# Side-chain recognition between a minibinder and YbeY

The target was endoribonuclease YbeY from an Aerophobetes bacterium.

Target sequence: MARSILSGRHRHLGDLNGSGGENSRDSCPGKLMALIAVTNLQKRRIDRKWLKRIAGSVLELEPGGKEKEIDVVLVDSERMKELNEKYRGRTAITDVLAFPLGDDLTPTKNLLGEVVVCVEKADEQARERKHSMKEELALLLVHGILHLLDYGDEKTRERKIMQEREREILESLGMRGNIV

Starting binder sequence: MPREYIDRLIAILLRERGMPLDEVAARVSRLFPGYPGIPEAVREIASSPKSLEGFPRTRIVRRLERELQ

Structure prediction before any mutation:
Amino acid sequence: MARSILSGRHRHLGDLNGSGGENSRDSCPGKLMALIAVTNLQKRRIDRKWLKRIAGSVLELEPGGKEKEIDVVLVDSERMKELNEKYRGRTAITDVLAFPLGDDLTPTKNLLGEVVVCVEKADEQARERKHSMKEELALLLVHGILHLLDYGDEKTRERKIMQEREREILESLGMRGNIV
Amino acid sequence: MPREYIDRLIAILLRERGMPLDEVAARVSRLFPGYPGIPEAVREIASSPKSLEGFPRTRIVRRLERELQ
């Protein structure tokens, strides 16, 4: 059964902490970058190397993430609506969906699953929450990967655990944890 | 639950490879043993030509497709 993804918590932040604008030399090692594939199916340019670095860092930090492979798929609103309707039975455009594959079906492949992000929705949420597009994409990607790793957010206790982990991961990557 | 991957594999086999429905069901069922409803999913996708049209093969889907060879 595909795991349902609920929209992340909204935070309004009127104060700006710029993400660093430095030329990053913190590239993931070549093997880690090979574990992450990013497919951009929408018109806006997105820093795919940045997304691979975020995803790779999440997998490295999580005990269940070592040697796992994932796909990240960037879509427009039309495709996200189609996927949400088909696999979640909802007519709304959502921000992120996670589609786990499950190790018991392909135990020798280390294929964790796909995270699908709606770039247009992410842009809207970044503006509403008054933080950067990079910060919003990172939050949504972390959220989706944690769902692939079997974190849940349907029960209040599960949601608090997941949000605390999201905060910890984002802070370890140099971002503000209060964007969670 | 791998339903979205099953559907994409079915669509590829039916529409791009022109494989007969019974063969699609048999091959996909071998890759996902114990997953119910694959013959029904094949018939559903065969009758819904625009569903998932143009959705690309991701790396995961390409690897699963190779397992059907």

All structures and binding effects here were computed rather than measured, and experiments might show otherwise.

## The binder's N-terminus and the loop before helix 4

The first candidate, built from the starting design with M1F and P56V, was predicted to be a much weaker binder. Binder Met1 had shared a backbone hydrogen bond with the target's own Met1, whereas Phe1 lay against target Leu101 and Leu105. Binder Pro56 had rested on target Leu41, but Val56 only grazed target Thr39. The new aromatic contacts apparently did not offset these losses.

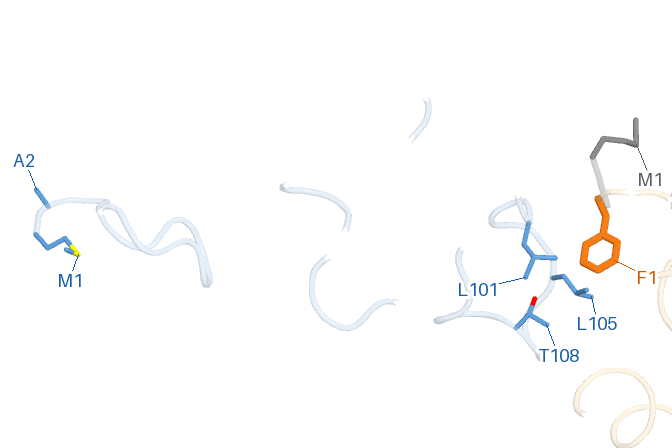
M1F near target Met1, Leu101 and Leu105, with the old side chain gray, the new one orange and target residues blue. Here and below, any dashes link polar atoms that lie close in one sampled model; the text follows the consensus of the predictions, so the two can differ.

After M1I and T58H, the binder showed a large loss in predicted affinity. Ile1 also gave up the bond to target Met1 and moved to target Leu105. Binder Thr58 had sat against target Asp71 and Glu114, hydrogen bonding to the latter, while His58 found no lasting partner. The ring may have fitted poorly where a small hydroxyl-bearing side chain had served.

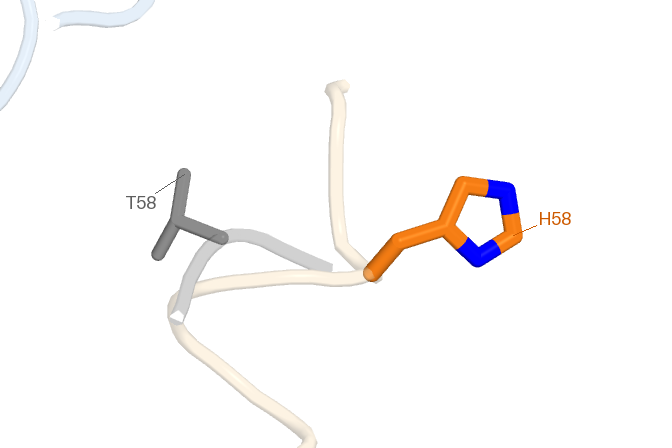
T58H, with the old binder laid onto the new pose and no target residue close enough to draw.

In the model, E4M and E53Q together appeared to leave the binder better at binding, and this candidate became the current lead. Met4 lay against target Tyr87 and Phe99, as Glu4 had, and Gln53 kept the backbone hydrogen bond to target Arg79. An uncharged side chain plausibly suited the two aromatic rings better than a carboxylate, although neither substitution was tested alone.

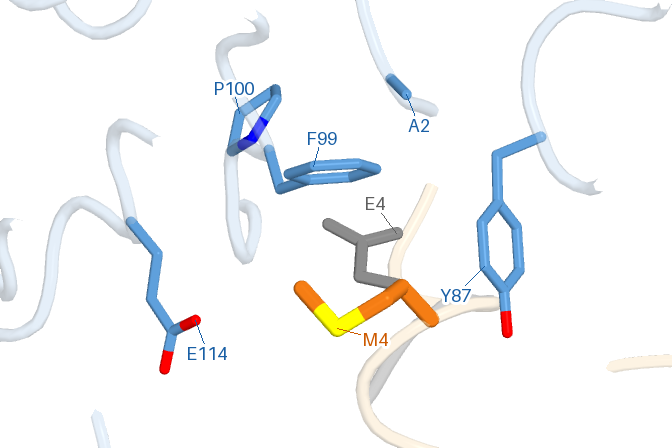
E4M beside target Tyr87, Phe99 and Glu114.

## Helix 4 and the target's acidic residues

With R59D and I60V present, the binder's predicted hold loosened relative to the current lead. Binder Arg59 had formed a salt bridge with target Glu69 and hydrogen bonds to the backbone of target Ala34 and Leu35. Asp59 lost these and brought a negative charge close to target Asp71, a likely source of repulsion. The shorter Val60 lost Ile60's contacts with target Ile70 and Leu111 but touched Leu101 and Glu114.

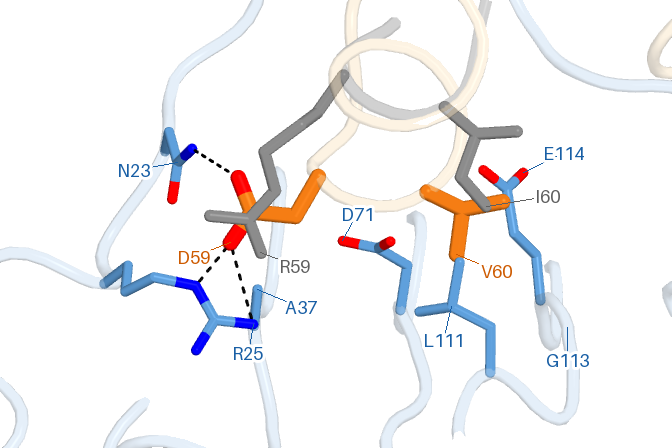
I60V and R59D near target Ala37, Asp71, Leu111 and Glu114.

The candidate with M4F and I60K was computed to be about as good a binder as the current lead, which was retained. Phe4 kept Met4's aromatic partners. Lys60 left target Asp71, laid its chain along target Leu101, Leu105 and Leu111, and hydrogen bonded to target Thr106 and Thr108. These new interactions may have balanced the lost ones.

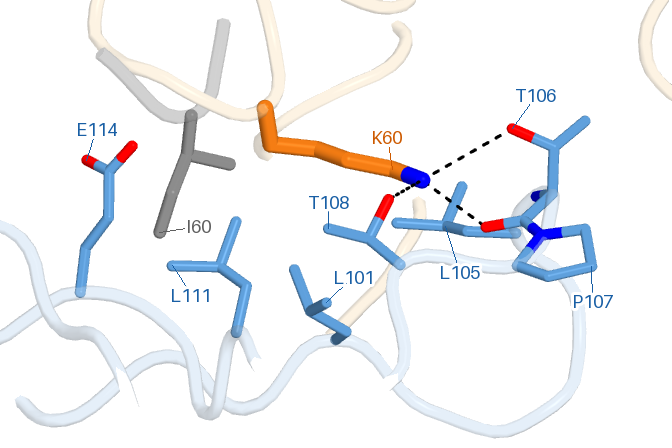
I60K among target Leu101, Leu105, Thr106, Thr108 and Leu111.

Upon P2A and T58V, the modelled complex formed much less readily. Ala2 touched target Leu105, where Pro2 had only brushed target Met1 and Leu101. Val58 stayed against target Asp71 but lost Glu114. Valine is shaped like threonine but cannot donate a side-chain hydrogen bond, so the result suggested a role for the hydroxyl, though P2A may also have contributed.

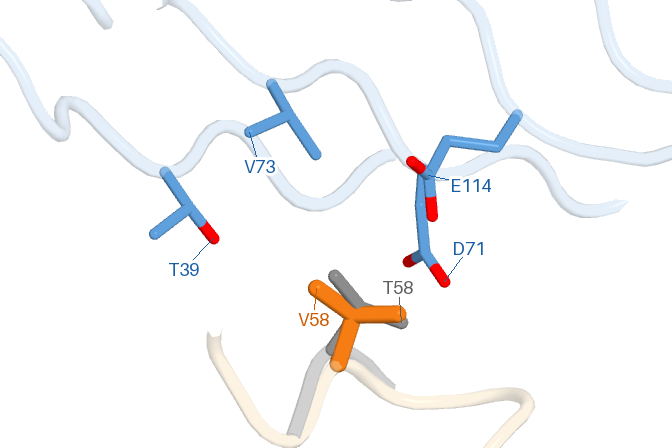
T58V beside target Thr39, Asp71, Val73 and Glu114.

## The target helix bearing Arg79 and Glu82

Built from the current lead, the candidate with L31I and L52V was predicted to be the weaker binder. Position 31 stayed at the margin, near target Leu105. Val52 lost Leu52's backbone hydrogen bond to target Glu82, and binder Gln53 lost its bond to target Arg79. Branching close to the backbone may have altered the loop shape that presented these bonds.

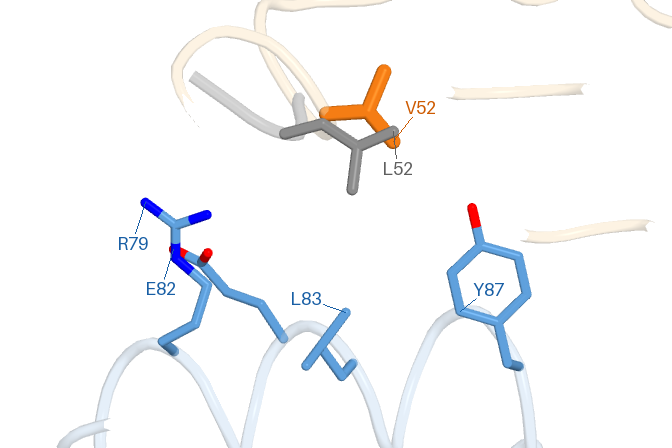
L52V near target Arg79, Glu82, Leu83 and Tyr87.

After L31E and S51G, predicted affinity fell below that of the current lead. Glu31 lost Leu31's faint contacts with target Leu105 and Pro107. Ser51 had only skimmed the target, whereas Gly51 made backbone hydrogen bonds to target Arg79 and Glu82 as binder Leu52 lost its own. This exchange did not clearly explain the outcome.

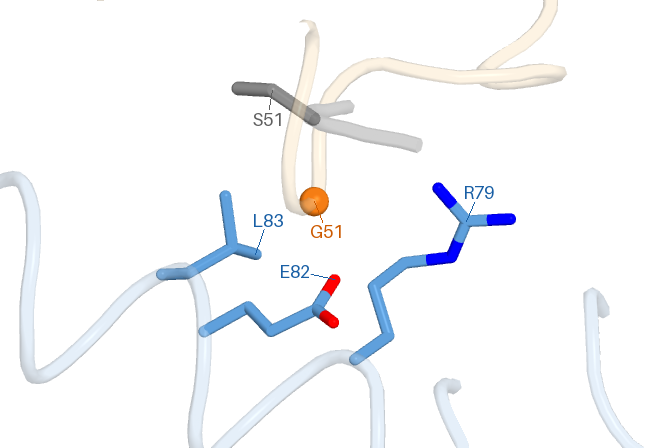
S51G near target Arg79, Glu82 and Leu83, with the old binder laid onto the new pose.

## Helices 1 and 4 against the target's strands and Leu101–Leu111 loop

R59M and L64Y appeared to leave the modelled binder no better or worse at binding, and neither was carried forward. Met59 gave up the salt bridge but lay along target Leu35, Glu69, Ile70 and Asp71, keeping the backbone bond to Asp71. Leu64 had touched target Thr108, while Tyr64 spread over target Leu101, Leu105 and Pro107 and hydrogen bonded to the Leu105 backbone. Added nonpolar contact may have compensated for lost polar bonds.

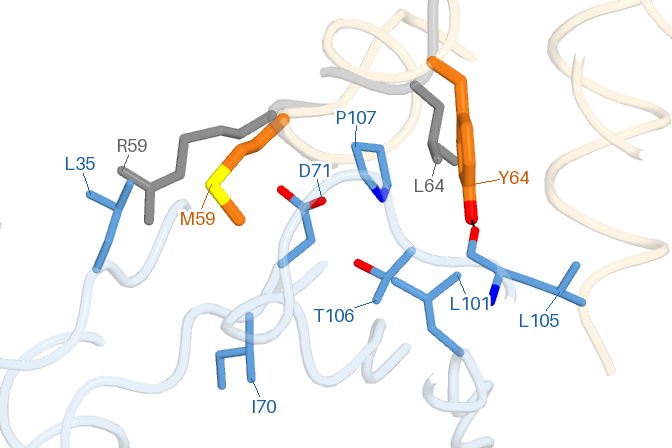
R59M and L64Y with target Leu35, Ile70, Asp71, Leu101, Leu105 and Pro107.

With Y5A and R59E, the predicted hold loosened greatly. Binder Tyr5 had nestled among target Phe99, Leu101 and Glu114, hydrogen bonding to the backbone of Phe99 and Glu114. Ala5 scarcely reached the target, Glu59 kept only the backbone bond to target Asp71, and the binder settled differently. Stripping two well-connected side chains at once probably cost too much.

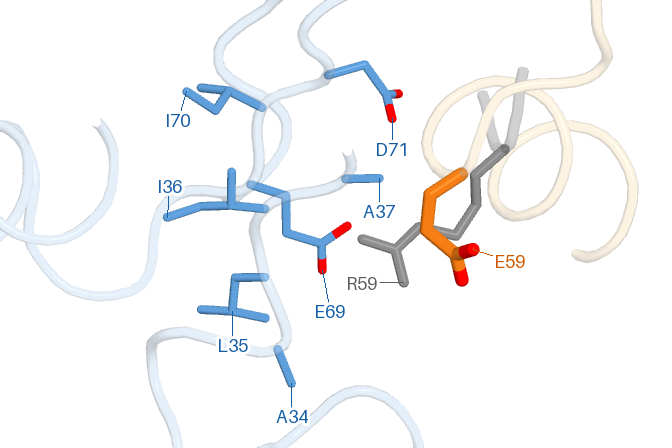
R59E near target Ala34, Leu35, Ala37, Glu69 and Asp71.

The candidate with L31I and L64E was predicted to be a far worse binder than the current lead. It could not be placed reliably on the target, so its contacts were unknown. Leu31 had been peripheral, and Leu64 had touched target Thr108. A carboxylate may have suited that leucine-rich target loop poorly, but this remained conjecture.

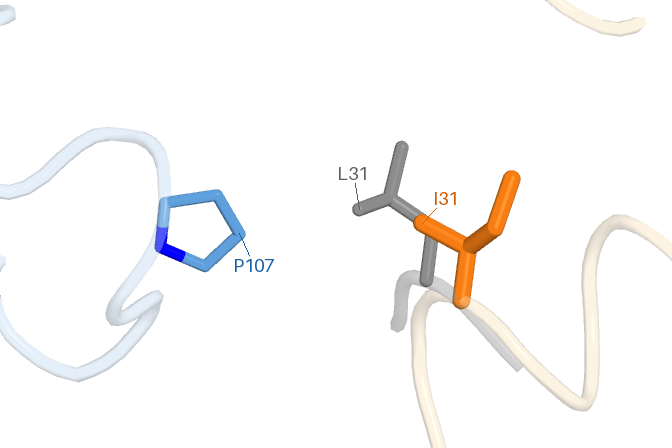
L31I near target Pro107, with the variant laid onto the earlier design's pose.

Upon M4I and T58Y, the computed complex formed far less readily. Ile4 kept the contacts with target Tyr87 and Phe99, but Tyr58 lost target Asp71 and Glu114 and merely grazed Ala37. The binder was repositioned, and its Pro56 left target Leu41. Like histidine, tyrosine may have been too bulky to take threonine's place.

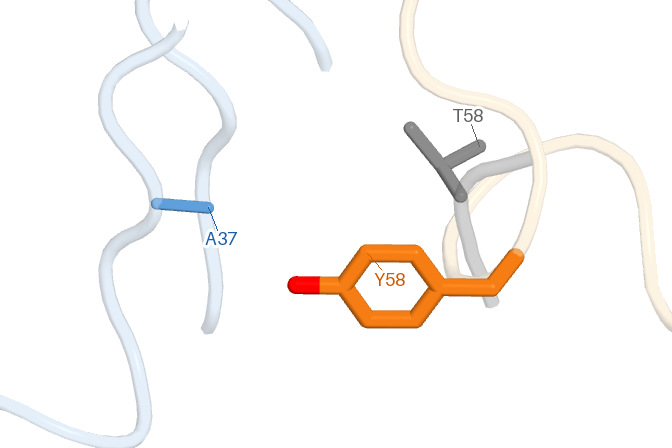
T58Y near target Ala37, with the old binder laid onto the new pose.

## The binder's loops and helix ends

Made from the current lead, the candidate with K50Y and I60L was the weaker binder in the prediction. Tyr50 lost Lys50's slight contact with target Glu82, while Leu60 kept most of Ile60's partners except target Ile70. Binder residues 52 and 53 lost their backbone bonds to target Glu82 and Arg79, so a disturbed loop was one possible explanation.

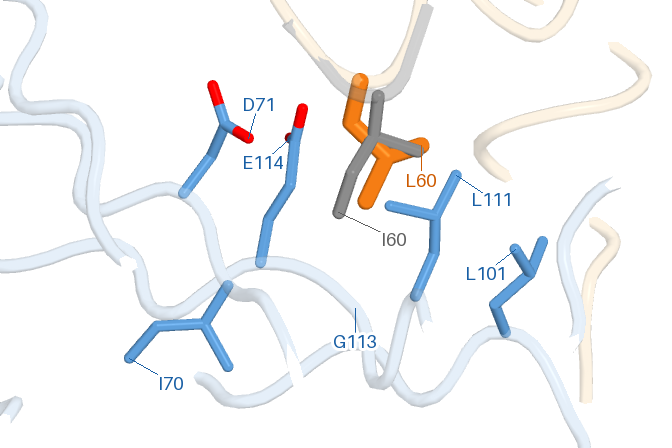
I60L among target Ile70, Asp71, Leu111 and Gly113.

After F32Y and Q53F, the binder lost predicted affinity relative to the current lead. Tyr32 touched target Leu105 just as Phe32 had. Phe53 leaned on target Lys86 in place of Gln53's backbone bond to target Arg79, and binder Leu52's bond to target Glu82 also disappeared. The aromatic contact seemed a poor exchange for those bonds.

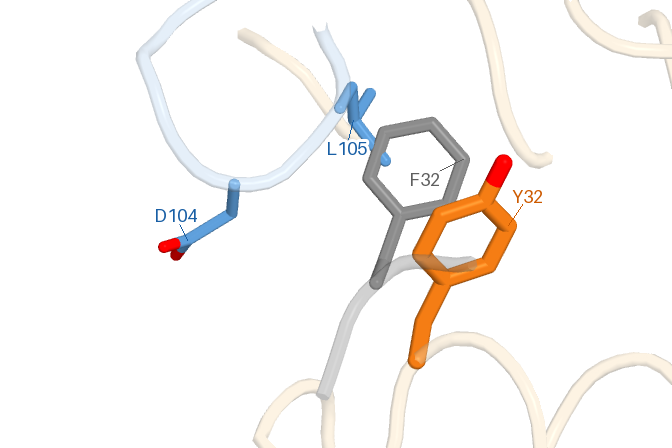
F32Y beside target Asp104 and Leu105.

In the model, M4Y and E67K appeared to leave the binder better at binding, and this candidate became the current lead. Tyr4 kept Met4's contacts with target Tyr87 and Phe99 and added a hydrogen bond to target Glu114. Lys67 touched target Pro107, as Glu67 had, and binder Met1 gained a backbone bond to target Pro100. Tyrosine offered both a ring for the aromatic patch and a donor for the nearby acid, although its effect could not be separated from the charge reversal.

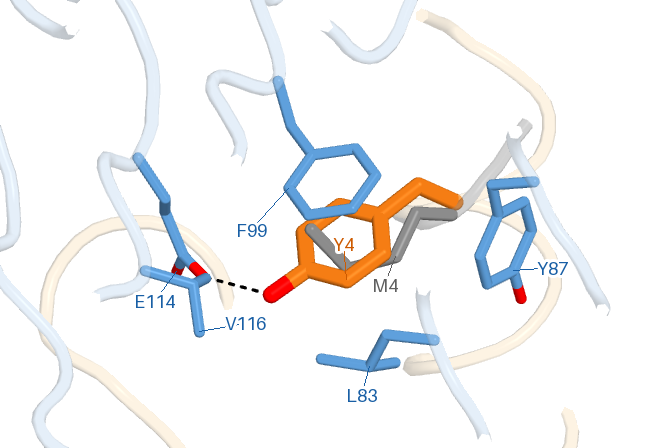
M4Y among target Leu83, Tyr87, Phe99, Glu114 and Val116.

With L52K and I60A, the predicted hold loosened relative to the new lead. Lys52 lost the backbone bond to target Glu82 and only brushed target Arg79. Ala60 kept its backbone bond to target Asp71 and touched Leu101, but lost Leu111 and Gly113, probably because a methyl group could not fill isoleucine's space.

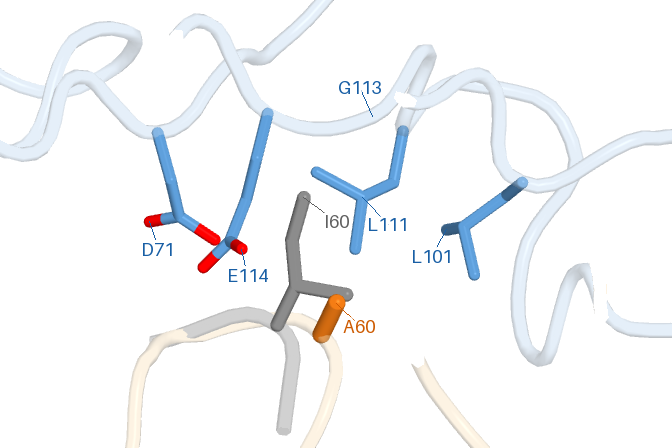
I60A near target Asp71, Leu101, Leu111 and Gly113.

## What YbeY wanted from a binder

The best design overall was the candidate with M4Y and E67K. It differed from the start by E4Y, E53Q and E67K and was predicted to bind better, with a confidently modelled interface.

Final binder sequence: MPRYYIDRLIAILLRERGMPLDEVAARVSRLFPGYPGIPEAVREIASSPKSLQGFPRTRIVRRLERKLQ

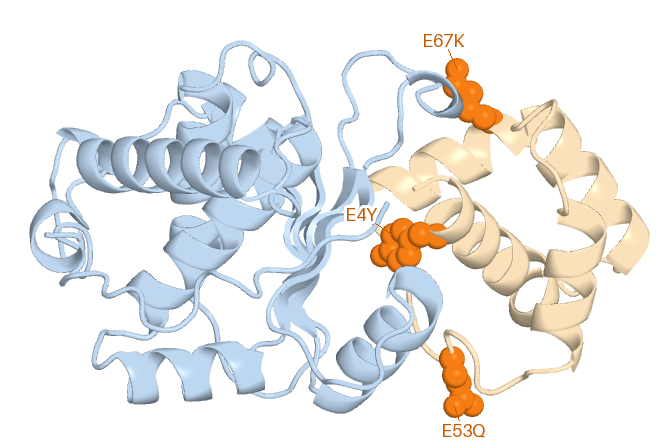
The final complex, with the target pale blue, the binder pale orange and side chains that differ from the start as orange spheres.

Because substitutions came in pairs, lessons about single positions remained inferences. In binder helix 1, the predictions favored tyrosines at positions 4 and 5, with rings against target Phe99 and hydrogen bonds to the Glu114 side chain or backbone. Binder Asp7 and Arg8 added salt bridges to target Lys86 and Glu114.

In the loop before helix 4, the predictions favored keeping the backbone bonds from binder residues 52 and 53 to target Glu82 and Arg79, along with the nonpolar Phe55 and Pro56 against target Leu41. Position 58 appeared to need threonine's small size and hydroxyl. In helix 4, they favored Arg59 near target Glu69 and Ile60 against target Leu111, although the long chains of Met59 and Lys60 were tolerated alongside their partner substitutions.

The changes to avoid, judging by the predicted losses, were replacing Thr58, trimming Tyr5, shortening Ile60, disturbing the loop around Leu52, and placing an acid at binder position 59, beside target Glu69 and Asp71.